# A minibinder at a strand edge of GDP-mannose pyrophosphatase

One leucine stands out at this site: it lies in a strand of the target and offers its backbone for pairing with a binder strand. Beside it runs a helix bearing both charged and nonpolar side chains. The target is GDP-mannose pyrophosphatase from a Chlamydiota bacterium, and the binder is a 64-residue minibinder. All structures and outcomes here come from computer predictions evaluated at the interface, with nothing measured.

Target sequence: MINSLKQKELESQAIASEKRIFEGKVFSVIREDLKFEGLPPHFWEIVQHPGAVALLPVTQKGTLLLIQQWRRPVEKILYEIPAGTLKKNEIPEKAAIRELQEEIGYLPKTLIPFGGLYSAPGFCSEYIHLYIAKDLSESTLPADDHEAIDIVELSLEEALGFIDDGTIQDAKTIISLLRYQRLLETHA

Starting binder: DYEAFIVEIDGNEVEIYAELDDDDDDTFIVYFEYDGKNYIVYVRKNGDDLKVISIFLFDDDFDN

Computed backbone of the complex, before any changes:
């Protein structure tokens, strides 16, 4: 078994250099070269991302509010939980509240931290903070007219069925739904 | 330095104090513990005017 703690320790001793090779609207790409005394050099190309929040909104009757969103990189309309990228220096809970208002027009009375996930840690630094949002009240903010977002209300059983038949293909949405199912089963 | 807020929790007016950073955003959150529970107070600041938009229970106990 390779010892990941030994790899981490080895890299802390390496001479590192980095170069920004792309600066985009949301993310940047850097190249990091690590030079080890007595070993071949090693490099990575890394997508640096500011992080994101995603929320599973639960209505008073226990249904879930998802959205349909056009995703240009995959050229599909996906079913997703509401989500958005962190602004500079933005606290994740503040981003969560803002994104819920912007995308579905609600504020939660209860916000429950629900862990998080790395979306693609093999090349991207994005960490997605997850929340459950309960006791929703309507609170409209001006919608971004350039985002074509439709709100979809589903029971948990309907949402799980959409996972099973491939209608839901978004990772953070699948993970949140399955973890939510498990949460309800362990508290039942 | 510190701003004072009056919020209502379970029918009681509670005064809280927090330092709000001046930045490019006009909305802020404040973490606040009251009666053993954790809350987030969501506030809009417009010049010297402070408006509490909402208060959220911020709890990692889903539920029983």
């Amino acid at each position: 078994m390779i010892n990941s703690l030994k790899q981490k320790e080895l890299e802390s001793q390496a001479i590192a250099s980095e170069k920004r090779i792309f600066e985009g609207k949301v993310f940047s790409v850097i190249r990091e070269d690590l030079k080890f005394e007595g070993l071949p050099p090693h490099f990575w190309e890394i997508v640096q991302h500011p992080g994101a929040v995603a929320l599973l909104p639960v209505t008073q009757k226990g249904t879930l509010l998802l959205i349909q969103q056009w995703r240009r990189p995959v050229e599909k309309i996906l079913y997703e939980i509401p989500a958005g990228t962190l602004k500079k220096n933005e606290i994740p809970e503040k981003a969560a509240i803002r994104e819920l208002q912007e995308e579905i027009g609600y504020l939660p009375k209860t916000l429950i931290p629900f862990g998080g996930l790395y979306s693609a840690p093999g090349f991207c630094s994005e960490y997605i903070h997850l929340y459950i949002a309960k006791d929703l009240s309507e609170s409209t903010l001006p919608a971004d007219d350039h985002e074509a977002i439709d709100i979809v209300e589903l029971s948990l059983e309907e949402a799980l069925g959409f996972i099973d038949d491939g209608t839901i293909q978004d990772a953070k949405t699948i993970i949140s739904l399955l973890r939510y199912q498990r949460l309800l089963e362990t508290h039942a | 330095d510190y701003e004072a807020f009056i919020v209502e929790i379970d029918g009681n007016e509670v005064e809280i104090y927090a330092e709000l950073d001046d930045d490019d955003d006009d909305t802020f959150i404040v973490y606040f513990e009251y009666d053993g529970k954790n809350y987030i107070v969501y506030v809009r600041k417009n010049g010297d005017d402070l408006k509490v938009i909402s208060i959220f229970l911020f709890d990692d106990d889903f539920d029983n």

In the starting model, binder Leu57 in strand 5 and the nearby Asp59 pair through their backbones with the target strand at Lys109 and Leu111. Binder strands 3 and 4 face the target helix carrying Glu93, Lys94 and Ile97, while binder Phe62 reaches from the tail to a nonpolar patch around target Ile112 and Leu183.

Each step makes one or more swaps in the template, the best design so far, and is compared with it. Swaps always name binder residues.

## The paired strand and an outlying loop

Step 1 is Phe56Met, in strand 5, where the phenylalanine rests against target Ile97, Leu107, Pro108 and Lys109. Predicted affinity is far higher, and this variant becomes the template. Methionine gives up Leu107 but keeps the other partners, while binder Asp25 comes close to the like-charged target Glu90. Added contacts cannot explain the gain, so a flexible chain may simply fit between helix and strand more easily than a rigid ring.

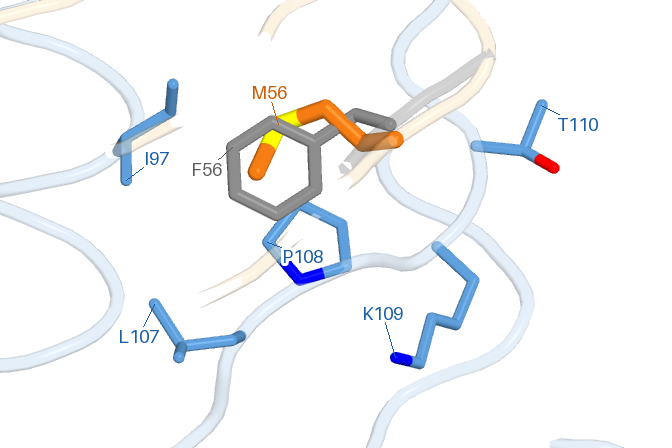
Phe56Met, with the old side chain in gray, the new one in orange, and target Ile97, Leu107, Pro108, Lys109 and Thr110 in blue. Only one of the repeated predictions is pictured each time, with dashes for its possible hydrogen bonds; the text follows the consensus of the predictions, so the two can differ.

Step 2, Asp23Glu, lengthens a loop residue that has no lasting contact with the target. Computed binding is essentially unchanged, and the template stays. Glutamate finds no partner either, which probably explains the result. Binder Asp25 is no longer near target Glu90, to no evident benefit.

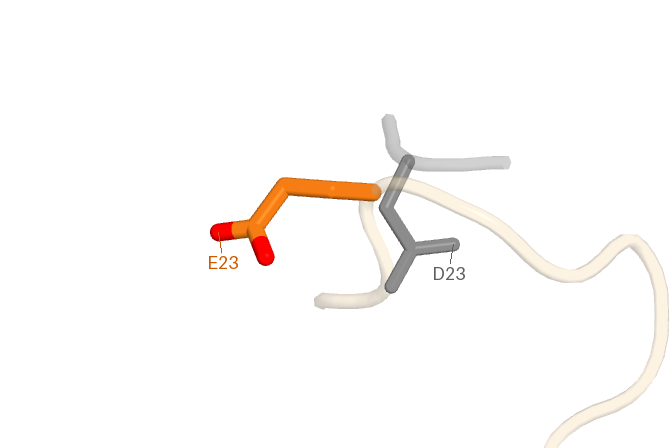
Asp23Glu, with no target residue near enough to be drawn.

Step 3 is Leu57Tyr. The leucine pairs its backbone with target Lys109 and Leu111 and leans on Thr110. The variant is predicted to bind about as well, so leucine remains. Tyrosine preserves these interactions, as one might expect where the hydrogen bonds belong to the main chain. Elsewhere, binder Tyr31 gains target Ile91, and binder Phe62 loses part of its patch.

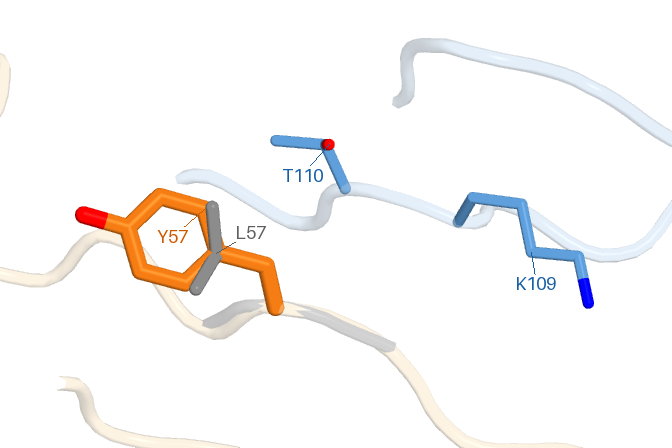
Leu57Tyr beside target Lys109 and Thr110.

Step 4 changes strand 5 with Ile55Val/Leu57Ile/Phe58Leu. Ile55 only grazes target Lys109, Leu57 makes the strand pairing, and Phe58 lies against target Glu93, Leu111 and Pro113. Predicted affinity holds level, and the swaps are not kept. Val55 has no stable partner, Ile57 maintains the pairing, and Leu58 retains only Pro113. At least in this combination, a ring at position 58 appears dispensable.

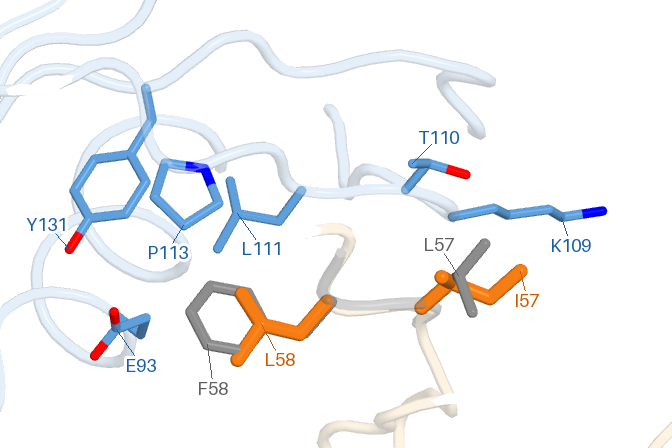
Leu57Ile and Phe58Leu, with target residues including Glu93, Thr110, Leu111 and Pro113.

## The helix face, the strand and the tail

Step 5 is Ile29Glu/Met56Phe/Phe58Ile. Ile29, in strand 3, sits against target Glu93 and Lys94; Met56 meets target Ile97, Pro108 and Lys109; Phe58 covers target Glu93, Leu111 and Pro113. Computed binding goes down sharply, and the template stands. The binder cannot be placed reliably, so there are no new contacts to read. An acid beside Glu93 and the returning ring at position 56 are both plausible causes, but neither is isolated here.

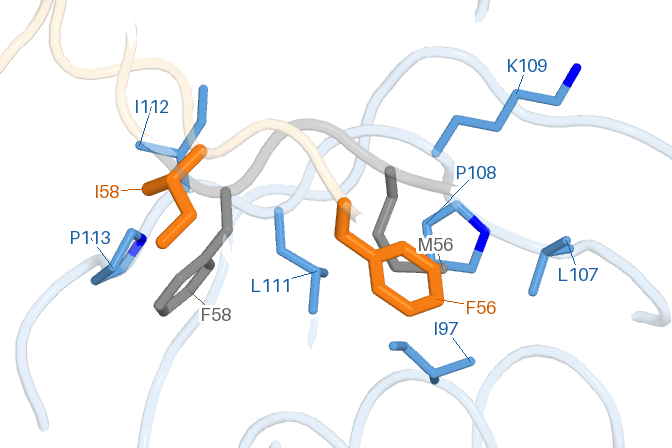
Met56Phe and Phe58Ile, with target residues including Ile97, Pro108, Leu111 and Pro113.

In step 6, Ser54Ala/Met56Ile/Leu57Glu replaces a serine that brushes target Leu107 and Pro108, the methionine beside target Ile97, and the pairing leucine. Predicted affinity is about the same, leaving the template as it is. Ala54 only skims Leu107. Ile56 touches target Ile97, Pro108, Thr110 and Leu111, and Glu57 keeps the backbone bonds. Position 56 seems to accept a branched aliphatic chain, and position 57 even a charge.

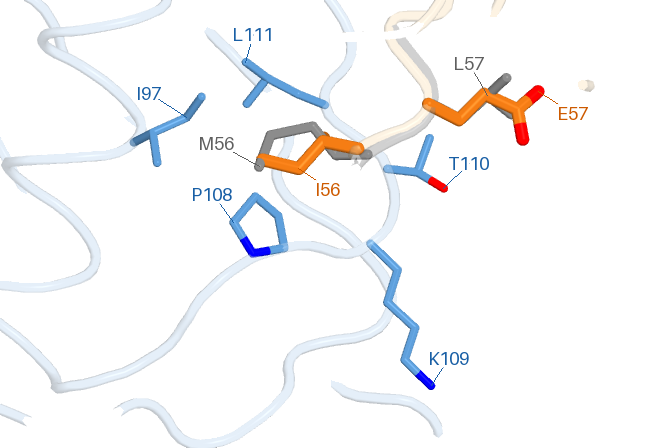
Met56Ile and Leu57Glu against target Ile97, Pro108, Lys109, Thr110 and Leu111.

Step 7, Ser54Thr/Leu57Ile/Phe62Met, alters the same serine and leucine along with the tail ring, which contacts target Ile112, Ile132, Lys134, Tyr180, Leu183 and Leu184. Computed binding hardly moves, and nothing is carried forward. Thr54 settles on target Leu107, Ile57 keeps the pairing but loses target Thr110, and binder Met56 gains target Leu111. Met62 reaches only Ile112 and Leu183 of the patch. Gains may offset losses, or the tail may contribute little.

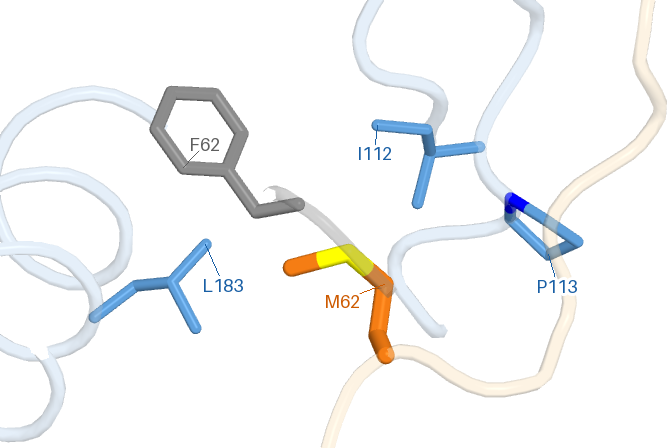
Phe62Met near target Ile112, Pro113 and Leu183, with the old binder overlaid on the new pose.

Step 8 is Thr27Tyr/Met56Phe/Leu57His. Thr27, in strand 3, has a backbone hydrogen bond with target Lys94, while Met56 and Leu57 lie along the target strand. This variant is predicted to bind far worse and is set aside. No trustworthy arrangement of the complex emerges. Phenylalanine at 56 is again suspect, given step 1, although a bulky tyrosine by the helix or the histidine could also contribute.

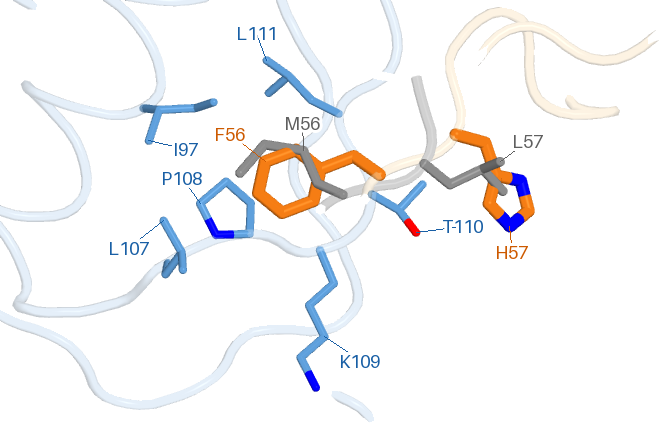
Met56Phe and Leu57His, with target Ile97 and the stretch from Leu107 to Leu111.

Step 9 brings Phe28Ile/Leu57Phe/Asp60Glu. Phe28, in strand 3, has only glancing contact with target Lys94, Leu57 pairs with the target strand, and Asp60 in the tail rests on target Pro113. Predicted affinity is much lower, so the template is retained. The binder's placement is too uncertain for contacts to explain why. Since position 57 tolerates tyrosine, its new ring is a less obvious cause than a possible disturbance of the binder's own fold at position 28.

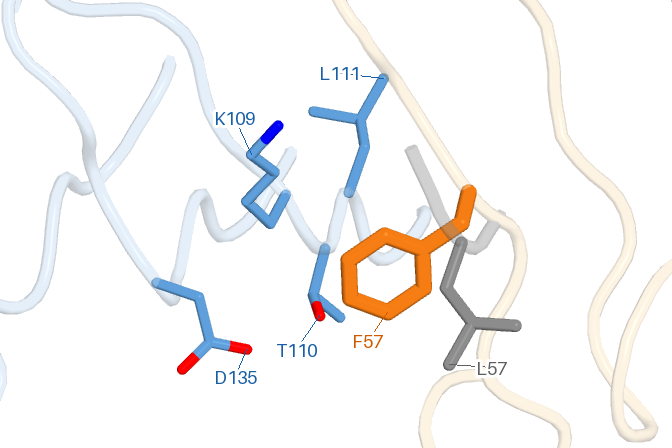
Leu57Phe near target Lys109, Thr110, Leu111 and Asp135, with the variant overlaid on the earlier design's pose.

Step 10 is Phe28Leu/Tyr42Lys/Asp63Gly. Besides Phe28 near target Lys94, it replaces Tyr42 of strand 4, which lies on target Ile97 and Leu107 and hydrogen-bonds to Gln101, and Asp63, which touches target His187. Computed binding drops steeply, and the swaps are discarded. The prediction settles on no dependable complex. Lysine may cover the nonpolar surface poorly and be repelled by target Arg98, but the loss of Phe28, shared with step 9, is another candidate.

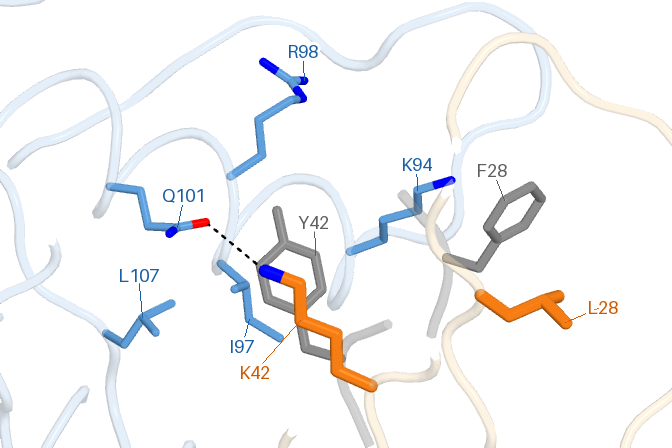
Tyr42Lys and Phe28Leu, with target Lys94, Ile97, Arg98, Gln101 and Leu107.

## Along the strand edge, from Pro113 to Leu107

Step 11 makes the single swap Phe58Tyr, at the ring touching target Glu93, Leu111 and Pro113. There is no real change in predicted affinity, and the template stays. Tyrosine keeps those partners and adds a hydrogen bond to Glu93, while binder Phe62 loses part of its patch. The new bond may do little more than repay the cost of taking polar groups out of water.

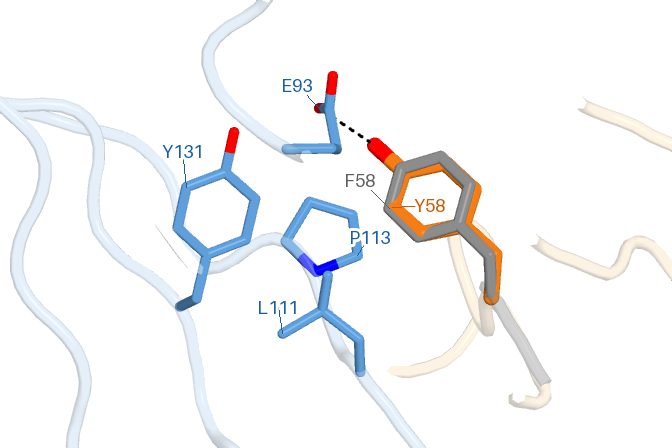
Phe58Tyr among target Glu93, Leu111, Pro113 and Tyr131.

Step 12 is Ile53Val/Phe58Tyr/Phe62His. Ile53 just reaches target Leu107, Phe58 spans target Glu93 and Pro113, and Phe62 lies on the nonpolar patch. The variant is predicted to bind much as the template does and is not adopted. Val53 stays marginal, Tyr58 again bonds to Glu93, and His62 holds no lasting contact. Giving up the patch at so little cost suggests that the tail ring is not a main anchor.

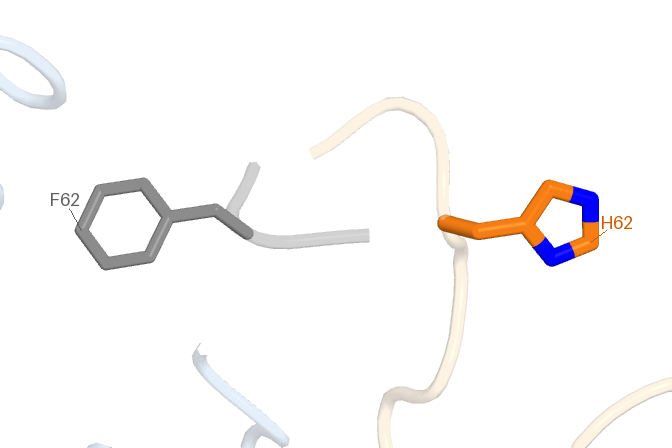
Phe62His, with the old binder overlaid on the new pose and no target residue near enough to be drawn.

Step 13, Leu57Asp, changes only the residue that pairs with target Lys109 and Leu111 and leans on Thr110. Predicted affinity is far lower, and leucine stays. The binder adopts a different pose, in which Asp57 loses the pairing and has a backbone hydrogen bond with target Lys94. Charge alone is an unlikely cause, since glutamate is tolerated in step 6. More probably, aspartate's poor fit to strand geometry undermines the pairing.

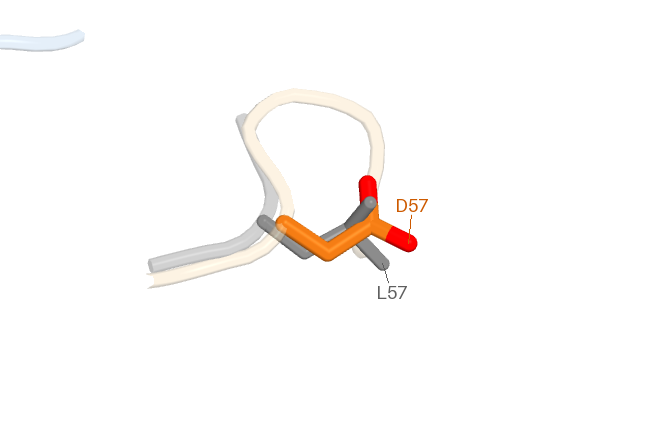
Leu57Asp, with the old binder superimposed on the new pose and no target residue within drawing range.

Step 14 combines Met56Ile/Phe58Tyr/Asp60Leu. Met56 touches target Ile97, Pro108 and Lys109, Phe58 touches target Glu93, Leu111 and Pro113, and Asp60 shares that proline. Computed binding goes up, and this design becomes the template. Ile56 trades Lys109 for target Thr110 and Leu111, Tyr58 bonds to Glu93, and Leu60 rests on Pro113. Binder Thr27 loses its bond with target Lys94, and binder Phe62 sheds some contacts.

Leucine plausibly suits the nonpolar proline ring better than aspartate does, and the other swaps have appeared before without a gain. Still, Asp60Leu is never tested alone, so the credit belongs to the combination.

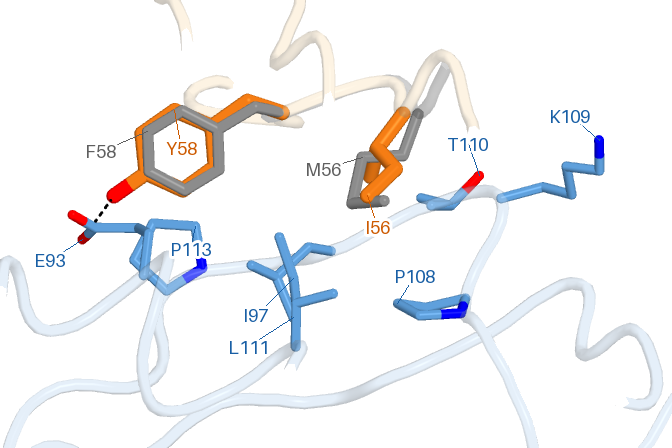
Met56Ile and Phe58Tyr, with target residues including Glu93, Ile97, Leu111 and Pro113.

Step 15 is Ile9Val/Asp23Glu/Ser54Thr. Neither Ile9, in strand 1, nor Asp23 has a steady partner, and Ser54 lightly brushes target Leu107, Pro108 and Lys109. The variant is predicted to bind better and takes over as the template. Val9 and Glu23 remain out of contact, while Thr54 sits against Leu107. Binder Thr27 regains its bond with target Lys94, and binder Asp25 is no longer close to target Glu90. Binder Tyr42 loses its bond to target Gln101, and binder Asp63 leaves target His187.

Threonine's extra methyl group and reduced charge repulsion may both help. However, Asp23Glu alone and Ser54Thr in other company bring no gain earlier, so no single swap can be credited.

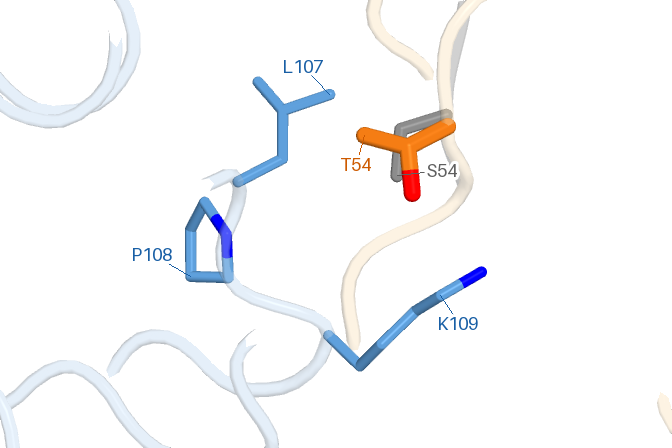
Ser54Thr beside target Leu107, Pro108 and Lys109.

## The whole interface

The design from step 15 is the best overall. It carries Ile9Val/Asp23Glu/Ser54Thr/Phe56Ile/Phe58Tyr/Asp60Leu relative to the start, its predicted affinity is far higher, and its interface is modelled with confidence.

Final binder: DYEAFIVEVDGNEVEIYAELDDEDDDTFIVYFEYDGKNYIVYVRKNGDDLKVITIILYDLDFDN

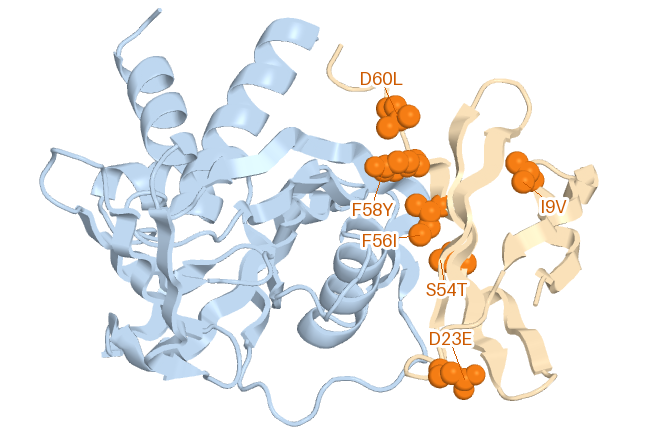
The final complex, with the target in pale blue, the binder in pale orange, and side chains that differ from the start as orange spheres.

The predictions favor a binder whose backbone at positions 57 and 59 pairs with target Lys109 and Leu111. Position 57 accepts leucine or tyrosine, and isoleucine or glutamate in the combinations tried. The clearest side-chain preference is at 56, where methionine or isoleucine fits between target Ile97 and the strand. Flanking it, the favored combination has threonine at 54 on target Leu107, tyrosine at 58 reaching target Glu93, and leucine at 60 on target Pro113, though their separate contributions are unresolved. Position 62 appears permissive.

Against the target helix, the favored designs keep binder Asp25 and Thr27 as polar partners for Lys94, binder Tyr31 as a hydrogen-bond partner for Glu93, and the nonpolar surfaces of binder Ile29, Ile40 and Tyr42. The predictions argue most directly against aspartate at 57 and phenylalanine at 56. More tentatively, because the evidence comes from combined swaps, they discourage a charge at 29 or 42, a bulky ring at 27, and replacing binder Phe28.